Student: The target is a DapH/DapD/GlmU-related protein from Comamonas.

Target sequence: MVITEKIKESVHIIGYGTLFDEIVADKAAYSISSELISHSIESIASLAENSSASIFSKIPQKSLVFVALDEHALNYIRLEQLYMPAKLAGHKLISLIHSNAYVSPSAKIGENVHIGSHSIISSKCTLGANVLISSQVRLENSVQIGMHCFIGAGSSVSSQTKIGRHCVIGSNVHIGKDLEIGNHCIIDQPGTIWNKPLQDGAFLEPGFQTPALIAGIGYSFRTF

Starting nanobody, numbered sequentially: EVQLVESGGGLVQPGGSLRLSCAASDYTSRIIIMGWYRQAPGKGREFVAAISEFGATNYADSVKGRFTISRDNSKNTVYLQMNSLRAEDTAVYYCAAKSRLYWRFLYWGQGTQVTVSS

All structures and effects here come from computer prediction and may not match real binding.

Imagine a binder that differs from the start only by Trp103Phe. How would its affinity compare?

Tutor: Predicted affinity is comparable, so the starting design stays. In CDR3, Trp103 rests against the target's His72, Ala73 and Ile186. The smaller phenylalanine keeps His72 and Ala73 but misses Ile186, and the binder's Asn58 loses a hydrogen bond to the backbone of target Phe208. Neither loss seems costly.

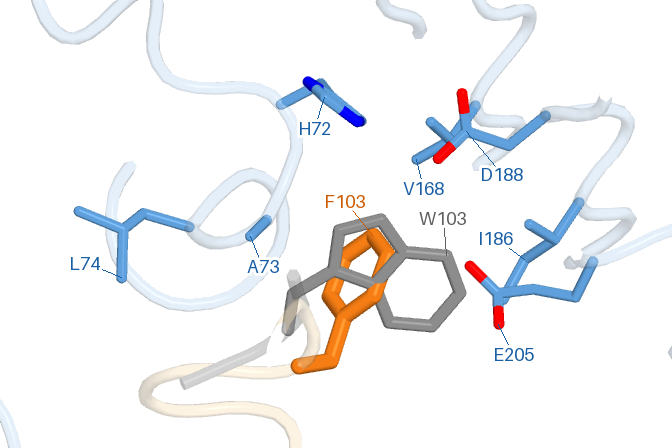
Trp103Phe near target His72, Ala73 and Ile186, with the old side chain gray, the new one orange and target residues blue. Dashes in these pictures mark polar contacts in a single prediction; the discussion ignores those that don't recur across predictions.

Student: What happens to binding when the binder carries Gly35Leu?

Tutor: It is predicted to deteriorate sharply. Gly35, in CDR1, only grazes the target's Phe208, and with leucine no reliable complex emerges. Having no side chain, glycine probably leaves room that the target's ring needs.

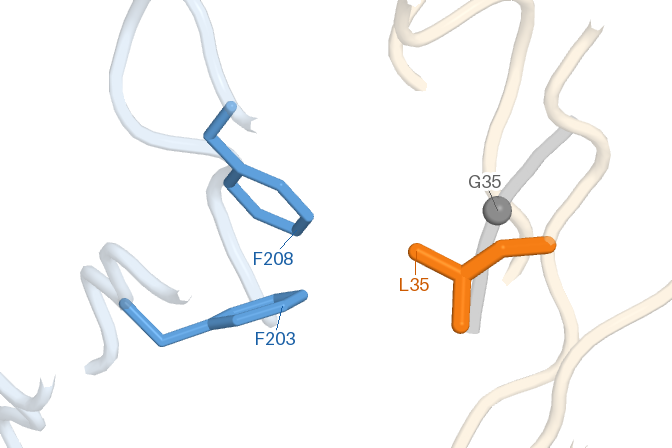
Gly35Leu beside target Phe203 and Phe208.

Student: True or false: Ile33Trp makes the nanobody a weaker binder.

Tutor: True, much weaker in the prediction. Ile33 of CDR1 nestles against the target's Phe203, Glu205 and Phe208, whereas the tryptophan variant finds no convincing placement. Tryptophan is also hydrophobic, but its broad double ring may not fit that space.

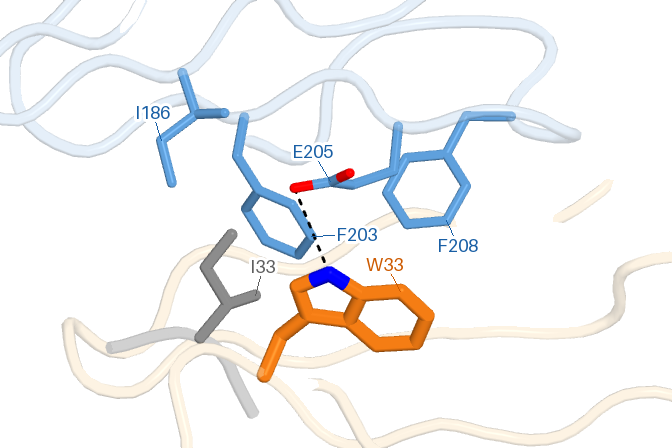
Ile33Trp among target Phe203, Glu205 and Phe208.

Student: Is Asn58Phe harmful or helpful to the complex?

Tutor: Very harmful, by the prediction. Asn58, in CDR2, hydrogen-bonds to the backbone of target Phe203 and Phe208 and also lies against Phe203. The variant has no dependable bound arrangement. A phenyl ring cannot replace the amide's hydrogen bonds, and its bulk may add to the problem.

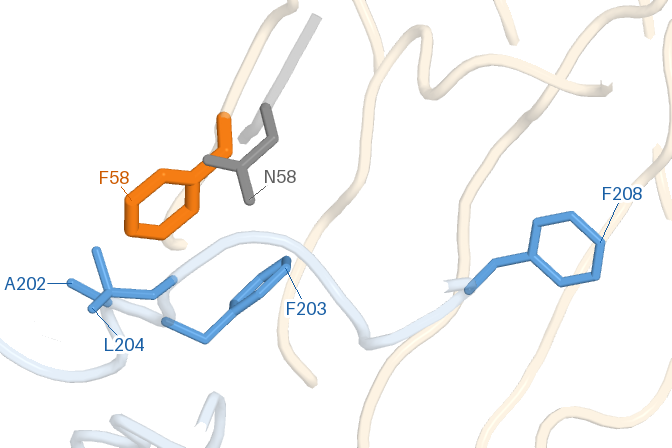
Asn58Phe near target Phe203 and Phe208.

Student: Should I expect Ser52Thr to leave binding intact, or change it?

Tutor: Expect a large change for the worse. Ser52, in CDR2, hydrogen-bonds to the backbone of target Gly201 and sits against Phe203. Threonine keeps a hydroxyl, yet the binding geometry becomes uncertain. Its extra methyl group may crowd the site or turn the hydroxyl away.

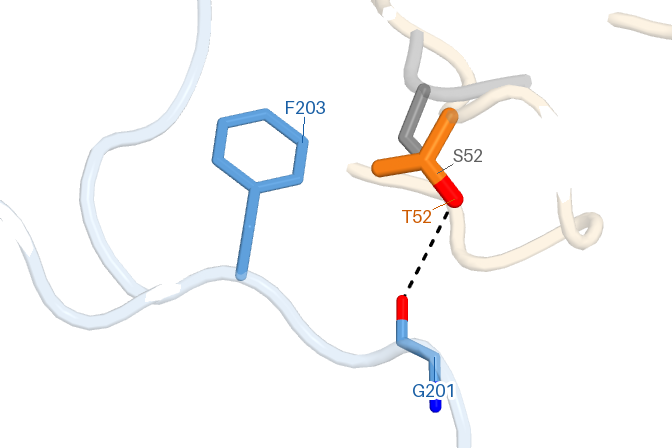
Ser52Thr next to target Gly201 and Phe203.

Student: Suppose the only mutation is Ser52Leu. How does affinity compare with the best design so far?

Tutor: Predicted affinity is far lower, with no trustworthy complex. Leucine might seem a good partner for the target's Phe203, but it cannot make serine's hydrogen bond to Gly201. Like threonine, it is probably too large.

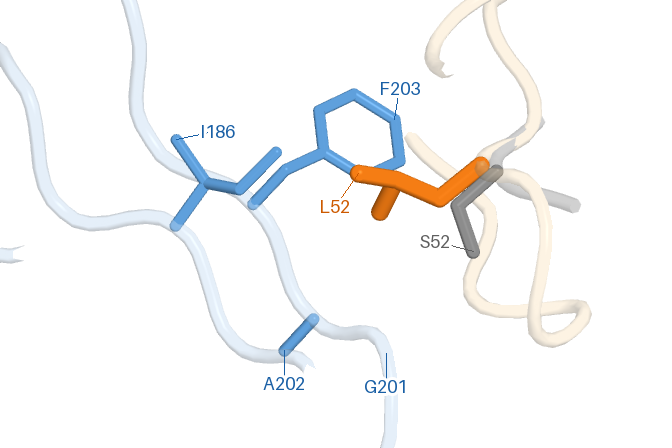
Ser52Leu, overlaid on the earlier design's pose, near target Gly201 and Phe203.

Student: What does Glu53Asn do to binding?

Tutor: Binding probably deteriorates. Neither residue at this CDR2 position keeps a stable contact with the target. The binder's Asn58 loses its hydrogen bond to target Phe208, but that also happens with Trp103Phe at no clear cost, so the contacts do not explain the drop.

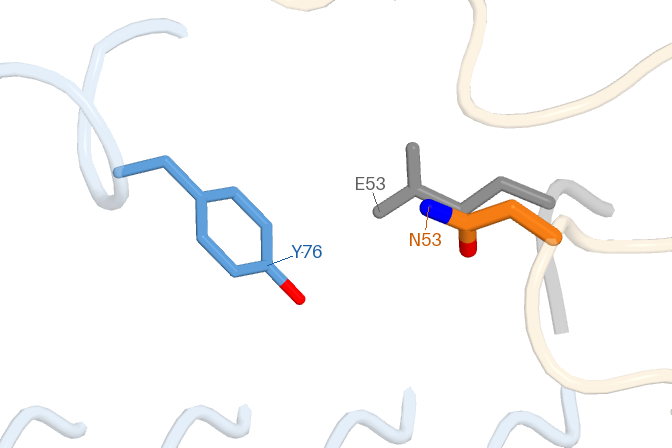
Glu53Asn with target Tyr76.

Student: True or false: Ser52Asn weakens binding.

Tutor: True, and the predicted loss is large. Asparagine can form hydrogen bonds, yet no credible complex replaces the one in which serine meets target Gly201 and Phe203. Threonine, leucine and asparagine differ in polarity but are all bigger than serine, which suggests that space is the constraint.

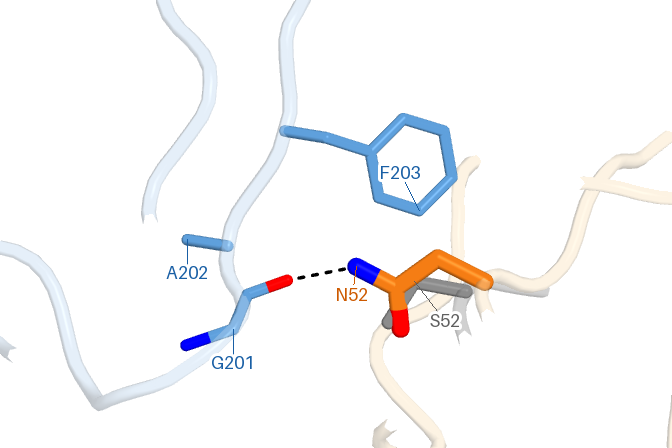
Ser52Asn beside target Gly201, Ala202 and Phe203.

Student: Does Phe54Leu help or harm the complex?

Tutor: It is predicted to harm it severely. Phe54, in CDR2, lies against the target's His184 and Gly201, and the leucine variant has no well-defined position on the target. Hydrophobicity alone seems insufficient: a flat ring may cover the histidine and the exposed glycine backbone better than a branched chain.

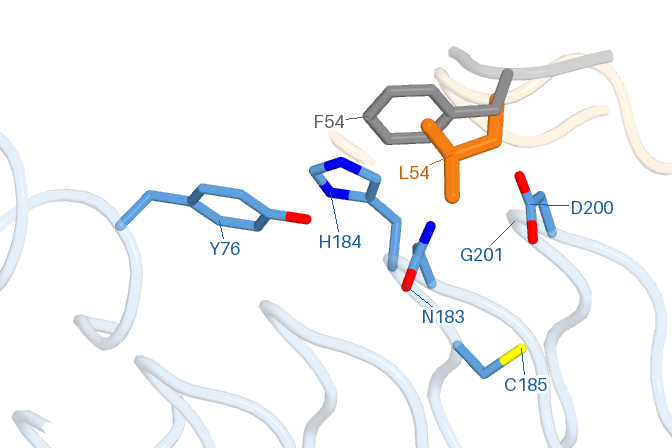
Phe54Leu, superimposed on the earlier design's pose, near target His184 and Gly201.

Student: Would Lys98Val leave binding intact, or change it?

Tutor: The prediction is a change much for the worse. Lys98, in CDR3, forms a salt bridge with target Glu205 and rests along both that residue and Phe208. With valine, the complex cannot be placed reliably. Valine lacks both the charge and the reach, and either could matter.

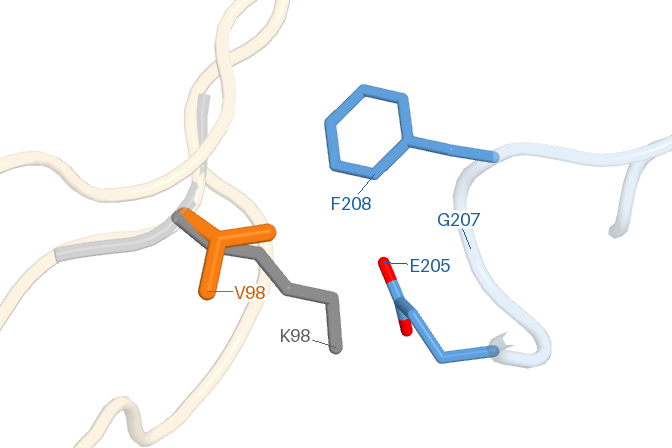
Lys98Val, overlaid on the earlier design's pose, near target Glu205 and Phe208.

Student: Imagine the best design so far with only Arg100Glu added. How would its affinity compare?

Tutor: Predicted affinity is far higher, and this becomes the best design so far. Arg100, in CDR3, touches target Tyr76 and forms a salt bridge with Glu80. Glutamate gives up that bridge but settles against Leu74, Tyr76 and Ile77. It hydrogen-bonds to the backbone of Tyr76 and Ile77, and its own backbone bonds to that of Leu74.

Student: Why would the opposite charge suit that site?

Tutor: The target's Tyr76 and Ile77 lie near the start of a helix, where backbone NH groups lack their usual partners. A carboxylate can cap them, which plausibly explains the gain. The binder also shifts: its Arg30 and Ile32 now meet target Tyr76, and its Tyr37 presses against Gly207. Meanwhile its Arg104 loses a salt bridge with target Glu71, and its Asn58 loses the bond to Phe208.

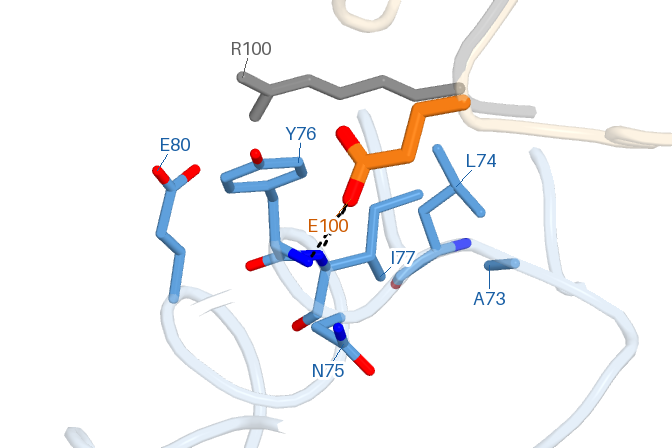
Arg100Glu with target Leu74, Asn75, Tyr76, Ile77 and Glu80.

Student: With Arg100Glu in place, what happens on adding Tyr102Phe?

Tutor: Binding probably stays level, so the tyrosine is kept. The backbone of Tyr102, in CDR3, hydrogen-bonds to that of target His72, while phenylalanine holds no lasting contact. The binder's Glu100 gains a bond to the backbone of target Asn75. The tyrosine hydroxyl appears dispensable.

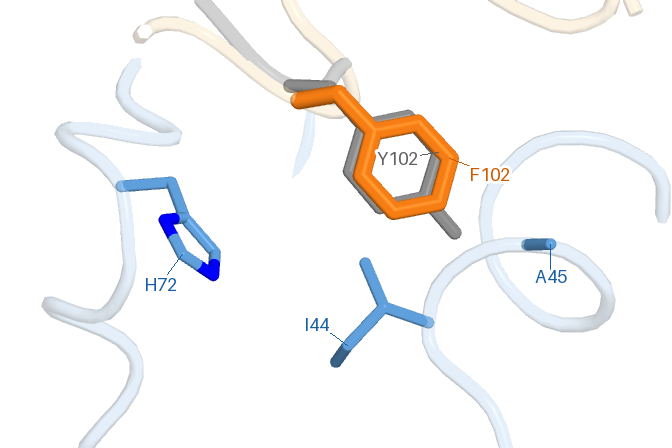
Tyr102Phe near target Ile44, Ala45 and His72.

Student: True or false: adding Ser99Thr makes it a weaker binder.

Tutor: False, it is predicted to bind more strongly, and Ser99Thr/Arg100Glu becomes the best design so far. Neither residue at this CDR3 position steadily touches the target. The binder's Glu100 gains a hydrogen bond to the backbone of target Asn75, while its Tyr37 no longer presses against Gly207. Branched threonine may steady the loop, but that is a guess. The Asn75 bond also appears with Tyr102Phe, so it is unlikely to be the whole explanation.

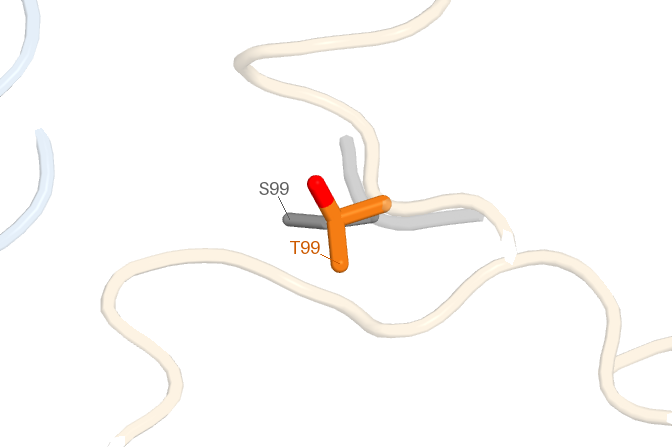
Ser99Thr, with no target residue close enough to be drawn.

Student: Is Tyr107His harmful or helpful on top of those two mutations?

Tutor: Neither; it is predicted to be roughly neutral and is not carried forward. Neither tyrosine nor histidine at this CDR3 position engages the target consistently, which fits the lack of effect.

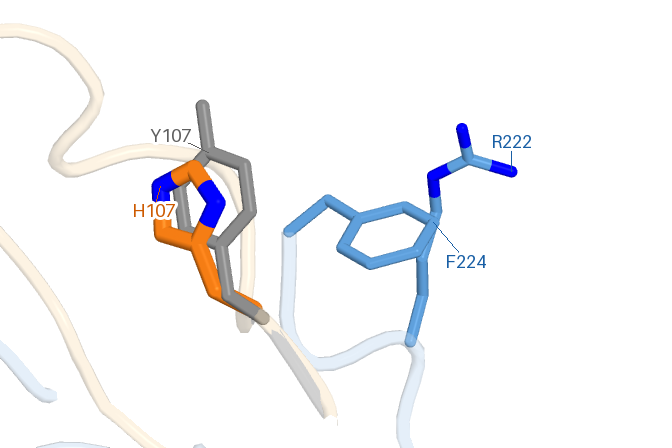
Tyr107His with target Arg222 and Phe224.

Student: Should I expect Ala50Glu to preserve the binding of the best design so far, or change it?

Tutor: Expect it to become much worse. Ala50, in CDR2, tucks against the target's Phe203 and Phe208, and glutamate yields no convincing complex. It would probably force a larger, charged group against those rings, without the backbone partners that Glu100 finds.

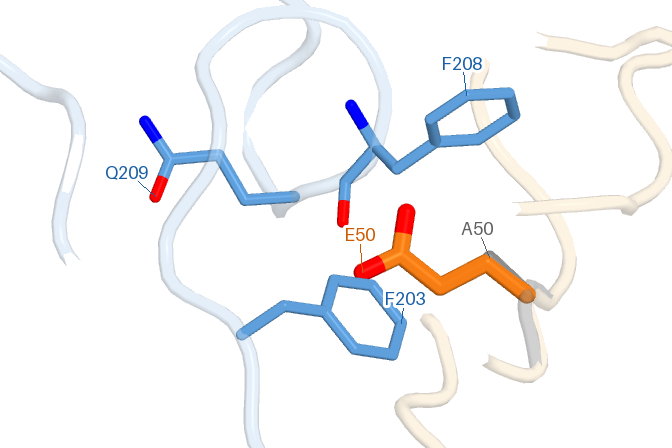
Ala50Glu, laid over the earlier design's pose, near target Phe203, Phe208 and Gln209.

Student: Picture the best design so far with only Ala96Leu added. How does its affinity compare?

Tutor: Predicted affinity is far lower. Ala96, at the base of CDR3, touches target Phe208, and the leucine variant has no reliable bound position. As with Gly35Leu, added bulk probably takes space that the ring needs.

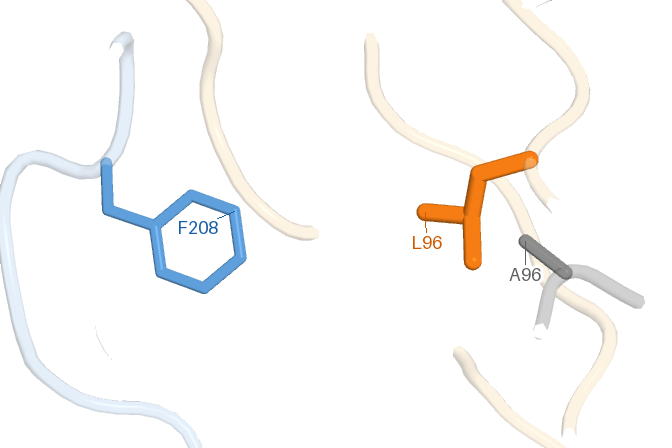
Ala96Leu beside target Phe208.

Student: Which design comes out best overall?

Tutor: Ser99Thr/Arg100Glu, which has a confidently modelled interface and is predicted to bind far better than the start.

Its sequence is: EVQLVESGGGLVQPGGSLRLSCAASDYTSRIIIMGWYRQAPGKGREFVAAISEFGATNYADSVKGRFTISRDNSKNTVYLQMNSLRAEDTAVYYCAAKTELYWRFLYWGQGTQVTVSS

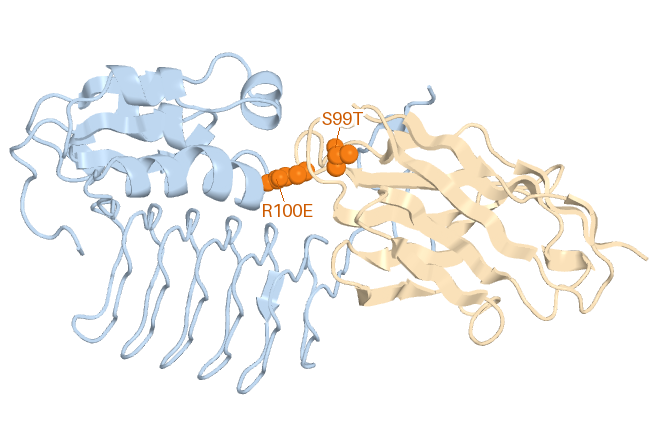
The whole final complex, with the target pale blue, the binder pale orange and the side chains that differ from the start as orange spheres.

Student: So what does this target want from a binder?

Tutor: The predictions favor a close fit around the target's Phe203 and Phe208. On the binder, that means small residues at Gly35, Ala50 and Ala96 and a medium hydrophobic one at Ile33. Framework Phe47 and CDR3 Leu106 also contact Phe208, though neither is varied here.

Around that core, they favor specific polar partners: compact Ser52 for the backbone of target Gly201, Asn58 for the backbone of Phe203 and Phe208, and long, positive Lys98 for Glu205. An aromatic ring is preferred at binder position 54, which meets target Tyr76 and His184 in the final design.

At the target helix beginning with Asn75, they favor binder Glu100 bonding to the backbone, with threonine beside it at 99. Binder positions 102, 103 and 107 tolerate the ring substitutions tried. The changes to avoid are extra bulk or charge against the two target phenylalanines, anything larger than serine at 52, and small aliphatic replacements for Phe54 or Lys98. Glu53 is also best kept, although it has no steady contact with the target.